# Reading an antibody interface with a LYR domain protein

The starting design is an antibody Fv whose loops sit against a mostly helical surface of its target, the Complex 1 LYR protein domain-containing protein from Amniota. All structures and binding outcomes here are computational estimates, and none has been measured.

Target sequence: MAASSRAQVLDLYRAMLRESKRFSAYNYRTYAVRRIRDGFRENKNVKDPVEIQTLVNKAKRDLGIIRRQA

Starting design: VH: EVQLVESGGGLVQPGGSLRLSCAASGFKPSHPYMNWVRQAPGKGLEWVGQIVLEEPGPTTHYAESVKGRFTISRDDSKNSLYLQMNSLKTEDTAVYYCARFDNMDDYPGFYWGQGTTVTVSS VL: DIVMTQTPLSLSVTPGQPASISCKSSQSSSIRKLYFFVNWVLQKPGQSPQRLIYETKKKASGVPDRFSGSGSGTDFTLKISRVEAEDVGVYYCMQVLAGTTFGQGTKLEIK

This is the structural model for those sequences.
Amino acid sequence: MAASSRAQVLDLYRAMLRESKRFSAYNYRTYAVRRIRDGFRENKNVKDPVEIQTLVNKAKRDLGIIRRQA
Amino acid sequence: EVQLVESGGGLVQPGGSLRLSCAASGFKPSHPYMNWVRQAPGKGLEWVGQIVLEEPGPTTHYAESVKGRFTISRDDSKNSLYLQMNSLKTEDTAVYYCARFDNMDDYPGFYWGQGTTVTVSS
Amino acid sequence: DIVMTQTPLSLSVTPGQPASISCKSSQSSSIRKLYFFVNWVLQKPGQSPQRLIYETKKKASGVPDRFSGSGSGTDFTLKISRVEAEDVGVYYCMQVLAGTTFGQGTKLEIK
Repeated sequence: MAASSRAQVLDLYRAMLRESKRFSAYNYRTYAVRRIRDGFRENKNVKDPVEIQTLVNKAKRDLGIIRRQA
Repeated sequence: EVQLVESGGGLVQPGGSLRLSCAASGFKPSHPYMNWVRQAPGKGLEWVGQIVLEEPGPTTHYAESVKGRFTISRDDSKNSLYLQMNSLKTEDTAVYYCARFDNMDDYPGFYWGQGTTVTVSS
Repeated sequence: DIVMTQTPLSLSVTPGQPASISCKSSQSSSIRKLYFFVNWVLQKPGQSPQRLIYETKKKASGVPDRFSGSGSGTDFTLKISRVEAEDVGVYYCMQVLAGTTFGQGTKLEIK
């Protein structure tokens, strides 16, 4: 079964937060966590399916970047 | 209001030691990080190091030019920051500032003291 | 370590004219970090540094509207739309996210 697009965004967001907490530099870690939380808050009520897919694609790219930076 | 006041600067010979103090007021003693920044005469700003309050305990980080010679500490009961400078060199001559760069909080701030002058010469 | 490189290192500007200062970060292993910003700082003669711009484009409290910041990735700019005599001093870009580093400074003078 495929997860809903909303559930996928939430799972990606949780993964981004989990990975960003691994940054060793205090200032970068705290800024990254804030940026991720703000991004989720700004976009959690998006309903248009095209916009939701854009958010999923961006979150996948961002998660990859965060993992490489950690 | 937030205030940072440096003290302890003076004239010292090469190889000597000096301890700078920074008294902070107007914010909580447990603020997560504080910095030392210096400026040699006629030169630009140079970061010296920082102390960060984080688990499992505070961490310090230093510029390569001072690593092994300078030690940053704090005393939260006195709301004070210290810079212990050992094995001083003439190139350590500068005005030393303590500073708080709030770049990661909901309430970003930018606070500097007036500076204290350290002169290292024979 | 992240090196911050400013250009020009010196400006001489007629009052009322615009000025622009560039700052580039070295960011050695990535073209850009996902979360990166610079601050812009002014040190007037005989004074401690003051922040003009934080998080690349946000003006600090009390900073005149003639100051603006922009940029992304590794390239950042401070602009002054109309330079005033009180704007003299040395301008620094700085990053605070991986340690702290300052640009070399740009001295602004009135001609």

Residues are numbered sequentially along each chain. Heavy-chain Pro32, Val52 and Glu54 gather around target Tyr26, while heavy-chain Tyr33 meets target Asn27. Light-chain Lys33, Tyr35, Phe37 and Leu97 together cover target Tyr28 and Tyr31, and light-chain Leu34 reaches target Asp62 and Ile66. This design is the first reference, the running best on which each step is built and against which it is judged.

## 1. What does light-chain L34F/E55H do?

The pair is expected to hurt binding greatly. In the reference, light-chain Leu34 rests against target Asp62 and Ile66, and light-chain Glu55 forms a salt bridge with target Arg34. Added bulk or lost negative charge could be responsible, but the variant cannot be placed reliably.

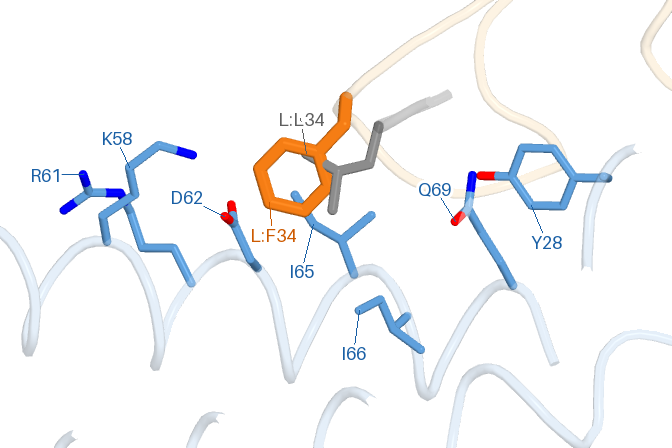
Light-chain L34F laid onto the reference pose, with the old side chain gray, the new one orange and target residues, including Asp62 and Ile66, blue. The close-ups each come from a single predicted structure, whose polar contacts are dashed; only those that persist from model to model count as bonds in the text.

## 2. How does heavy-chain Y33I/E54W fare?

A large loss is predicted. The substitutions remove a ring lying against target Asn27 and a glutamate that touches target Tyr26 and pairs with target Arg29. Tryptophan cannot supply that salt bridge, though no dependable structure shows what either new residue does.

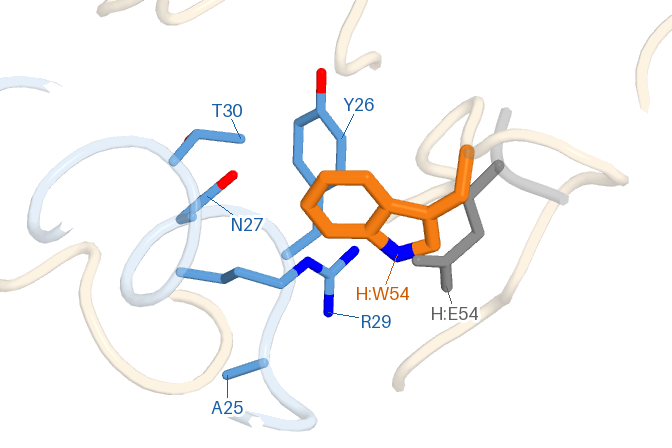
Heavy-chain E54W laid onto the reference pose, near target Tyr26 and Arg29.

## 3. What about heavy-chain Y33S with light-chain L97Y?

This combination is expected to hurt badly. Serine offers target Asn27 much less surface than the old ring, and tyrosine may be too large for the leucine's place among target Asn27, Tyr28 and Tyr31. Both explanations are inferences, since the variant's position is uncertain.

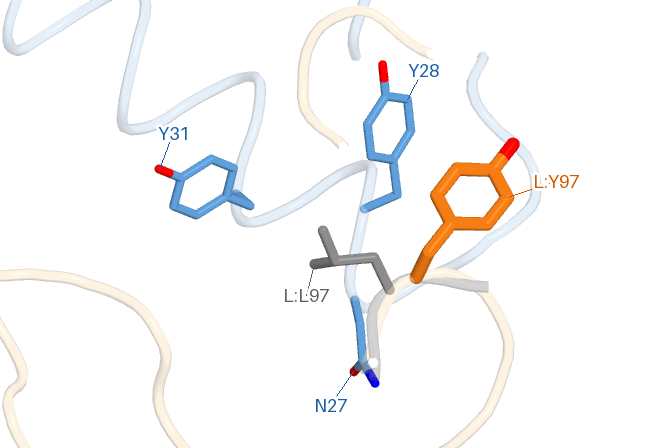
Light-chain L97Y with target Asn27, Tyr28 and Tyr31.

## 4. What follows from heavy-chain D102Q with light-chain I31M?

Together they are expected to help, and the variant becomes the reference. Neither original residue has a steady target contact. Now heavy-chain Gln102 grazes target Asn27, light-chain Met31 brushes target Gln69, and light-chain Tyr35 gains a backbone hydrogen bond with target Tyr28. The loops may settle more favorably, but neither substitution can be credited alone.

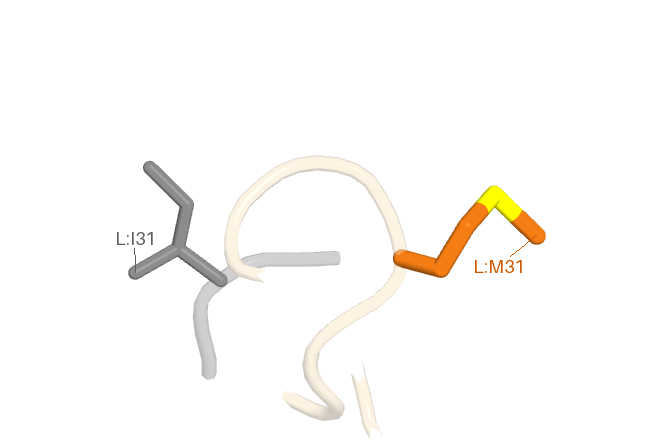
Light-chain I31M, with the old binder laid onto the new pose and no target residue near enough to draw.

## 5. How do heavy-chain D105P and light-chain F36M compare with the reference?

Predicted binding is far poorer. In the reference, heavy-chain Asp105 hydrogen-bonds to target Tyr26, and light-chain Phe36 just reaches target Tyr31. Proline lacks a polar side chain and restricts the backbone, which might disturb the loop, but there is no reliable model to check.

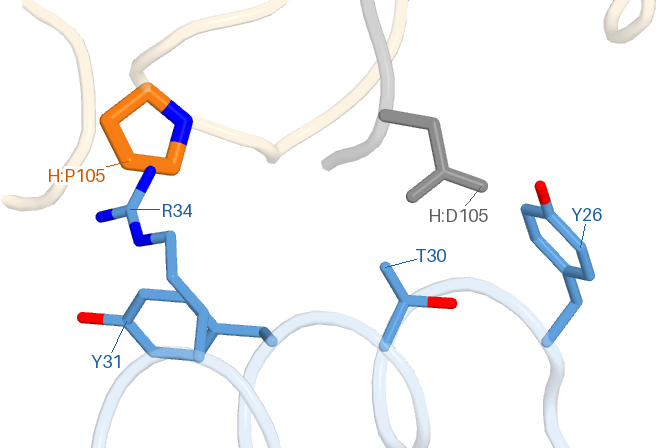
Heavy-chain D105P laid onto the reference pose, with target Tyr26, Thr30, Tyr31 and Arg34.

## 6. What is the effect of light-chain K33H/L34V?

It is expected to hurt. Light-chain His33 lies against target Tyr28, as the lysine does. Light-chain Val34 keeps the reference's backbone hydrogen bond with target Tyr28 and its contacts with target Asp62 and Ile65, but no longer reaches target Ile66. The shorter side chain may give up useful hydrophobic contact, although the histidine could also contribute.

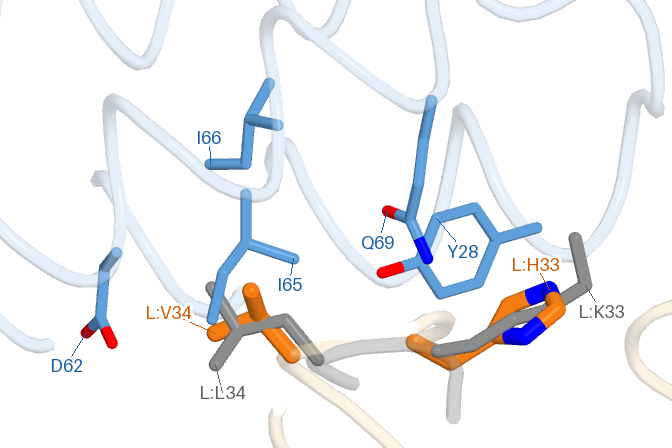
Light-chain K33H/L34V with target Tyr28, Asp62, Ile65 and Ile66.

## 7. What happens with heavy-chain N103Y and light-chain K33Q?

The prediction worsens sharply, leaving no trustworthy placement. Heavy-chain Asn103 only skims target Tyr26 and Asn27, so it has little contact to lose, but a tyrosine might not fit there. Glutamine may also be a poorer partner for target Tyr28 than the long, charged lysine.

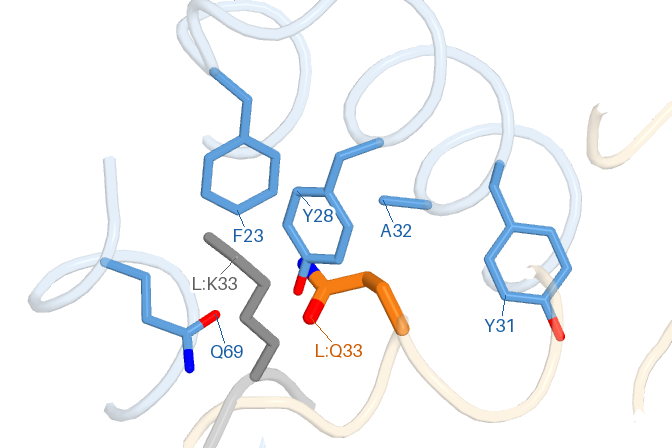
Light-chain K33Q laid onto the reference pose, near target Tyr28 and Tyr31.

## 8. What if heavy-chain N103Y comes with light-chain L34N?

This pairing is expected to hurt severely. Asparagine puts a polar amide where leucine meets target Ile65 and Ile66, plausibly a poor match. The new contacts are unknown, and the tyrosine shared with step 7 could equally be at fault.

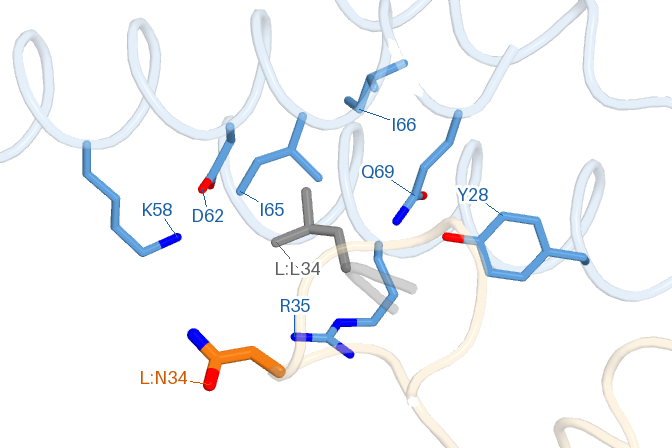
Light-chain L34N laid onto the reference pose, with target Asp62, Ile65 and Ile66.

## 9. Where do heavy-chain N103S and light-chain L34F lead?

They lead to a large predicted loss. Heavy-chain Ser103 retains only a faint touch on target Asn27. Light-chain Phe34 stays against target Asp62 but leaves Ile65 and Ile66, and its backbone hydrogen bond moves from target Tyr28 to Arg35.

Target Tyr28 also loses its contact with light-chain Lys33 and its hydrogen bond with light-chain Tyr35, while light-chain Met31 settles against target Gln69. This suggests a displaced loop, perhaps making room for the ring.

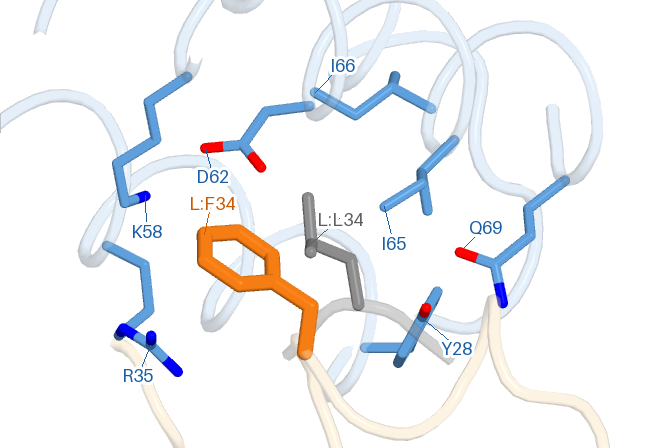
Light-chain L34F with target Tyr28, Arg35, Asp62, Ile65 and Ile66.

## 10. How does heavy-chain Y107A with light-chain L34Q perform?

Binding is expected to suffer greatly. Glutamine brings polarity to the leucine's site beside target Ile65 and Ile66. Heavy-chain Tyr107 has no lasting target contact, though it might support its own loop. With no credible structure for the variant, the cause remains open.

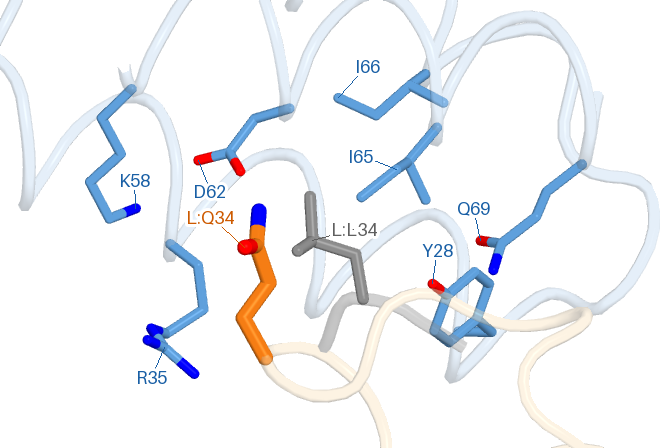
Light-chain L34Q laid onto the reference pose, near target Asp62, Ile65 and Ile66.

## 11. What does heavy-chain Y33L/N103V change?

The pair is expected to help and is carried forward in the new reference. Heavy-chain Leu33 gives up the tyrosine's hydrogen bond and contact with target Asn27 to lie against target Tyr26. Heavy-chain Val103 nestles against target Asn27 and Thr30, where the asparagine makes only glancing contact with target Tyr26 and Asn27. A closer fit may outweigh the lost hydrogen bond, but each substitution's share is unknown.

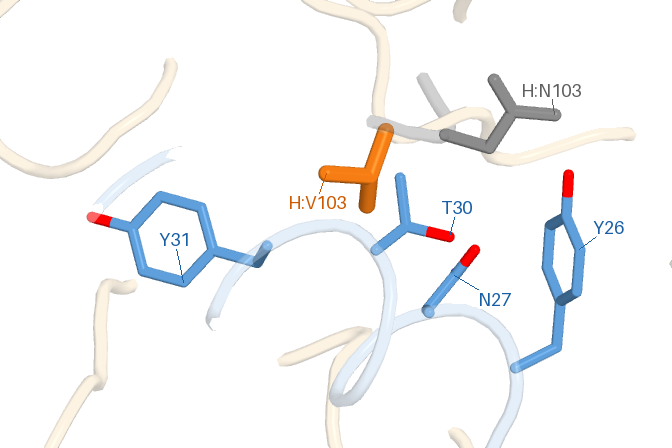
Heavy-chain N103V with target Tyr26, Asn27, Thr30 and Tyr31.

## 12. What comes of light-chain K33D/L97I?

These substitutions are expected to hurt a great deal. Light-chain Asp33 meets target Tyr31 instead of Tyr28. Light-chain Ile97 still touches target Tyr28 but loses the leucine's backbone-to-backbone hydrogen bond there, along with its contacts to target Asn27 and Tyr31.

Elsewhere, light-chain Arg32 and Leu34 lose backbone hydrogen bonds and heavy-chain Val103 leaves target Thr30, although heavy-chain Met104 gains contact with target Tyr31. Reversed charge, altered branching or both may unsettle the wider interface.

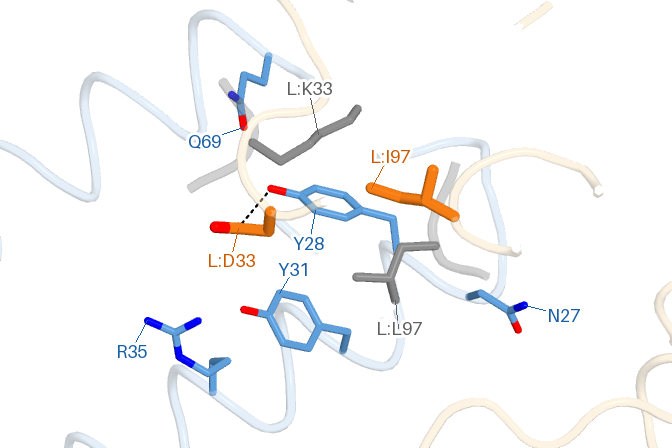
Light-chain K33D/L97I with target Asn27, Tyr28 and Tyr31.

## 13. How does light-chain L34N/L97N turn out?

It falls far below the reference in predicted binding, and its placement is unresolved. One leucine normally covers target Ile65 and Ile66, the other target Tyr28 and Tyr31. Asparagine branches like leucine but is smaller and polar, so lost hydrophobic contact is a reasonable explanation.

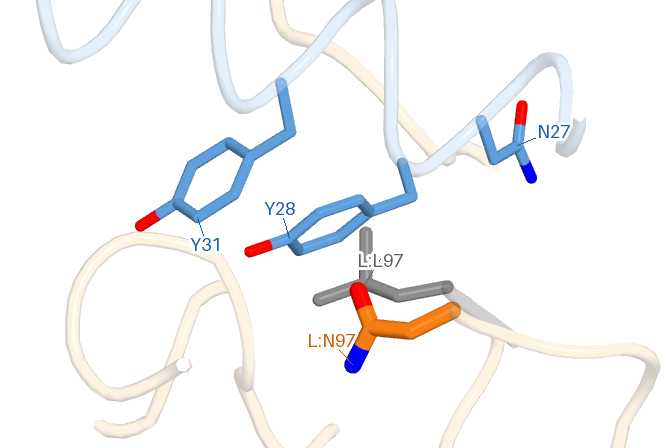
Light-chain L97N laid onto the reference pose, with target Asn27, Tyr28 and Tyr31.

## 14. What is predicted for light-chain Y35I/E55G?

The change is expected to hurt heavily. In the reference, light-chain Tyr35 spans target Tyr28, Tyr31, Ala32, Arg35 and Ile36. Isoleucine probably cannot cover that surface, and glycine removes the salt bridge to target Arg34. The model is too uncertain to show new contacts.

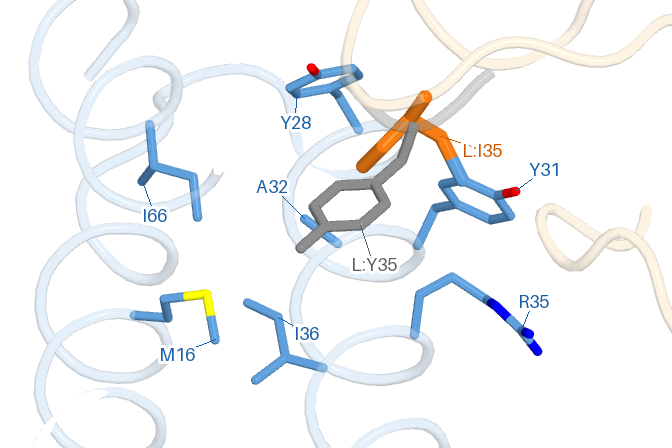
Light-chain Y35I with target Tyr28, Tyr31, Ala32, Arg35 and Ile36.

## 15. What does light-chain V96W/L97F bring?

It brings a steep drop in predicted binding. Light-chain Trp96 keeps the backbone hydrogen bond with target Asn27 and now also leans on that residue. Light-chain Phe97 still meets target Tyr28 and Tyr31 but loses both the Asn27 contact and the backbone bond with Tyr28. Heavy-chain Val103 parts from target Asn27 and Thr30, suggesting that the added bulk disturbs the neighboring loop.

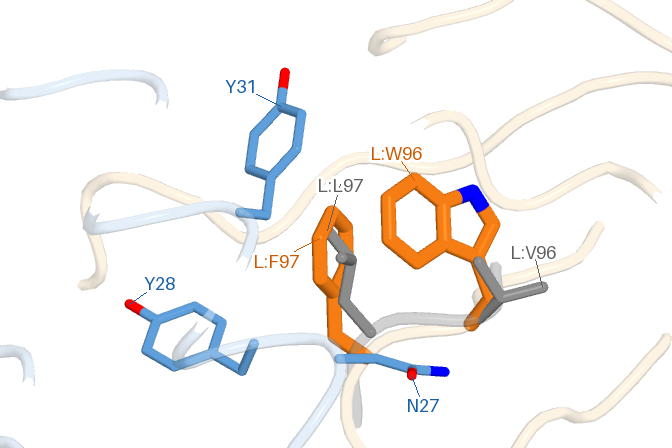
Light-chain V96W/L97F with target Asn27, Tyr28 and Tyr31.

## Which design ranks highest?

The variant from step 11 does, carrying heavy-chain Y33L/D102Q/N103V and light-chain I31M. It is predicted to bind far better than the start, with moderate confidence in its modelled interface.

Final design: VH: EVQLVESGGGLVQPGGSLRLSCAASGFKPSHPLMNWVRQAPGKGLEWVGQIVLEEPGPTTHYAESVKGRFTISRDDSKNSLYLQMNSLKTEDTAVYYCARFQVMDDYPGFYWGQGTTVTVSS VL: DIVMTQTPLSLSVTPGQPASISCKSSQSSSMRKLYFFVNWVLQKPGQSPQRLIYETKKKASGVPDRFSGSGSGTDFTLKISRVEAEDVGVYYCMQVLAGTTFGQGTKLEIK

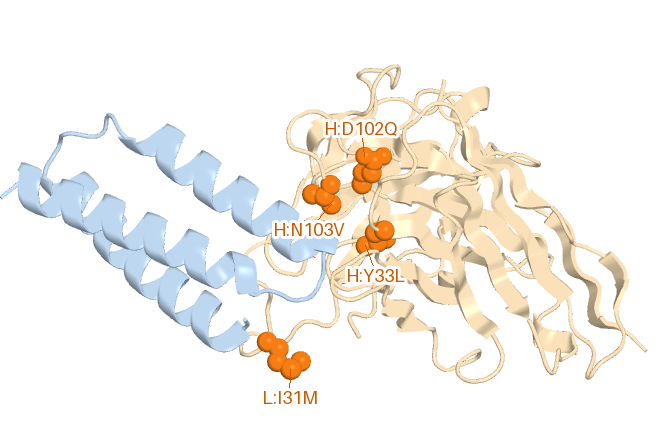
The whole final complex, with the target pale blue, the binder pale orange and side chains that differ from the start as orange spheres.

## What does this target want from a binder?

The predictions favor close coverage of target Tyr26, Asn27, Tyr28 and Tyr31, extending to target Ile65 and Ile66. On the heavy chain, they favor nonpolar Leu33 and Val103 as a pair, with Pro32 and Val52 also against target Tyr26. Heavy-chain Gln102 and light-chain Met31 are favored together despite little direct contact.

On the light chain, the preferred pattern is leucine at positions 34 and 97, the broad ring of Tyr35 and the long side chain of Lys33. Backbone hydrogen bonds tie these loops to target Asn27 and Tyr28, and light-chain Glu55 offers a negative charge to target Arg34.

The predictions argue against shortening, enlarging or adding polarity to light-chain Leu34, and against aromatic, polar or differently branched replacements for light-chain Leu97. Variants lacking light-chain Lys33, Tyr35 or Glu55 also rank lower, as do those with tyrosine or serine at heavy-chain position 103. Because every step changes two residues, these preferences are best supported where several pairings agree, as they do at the two light-chain leucines.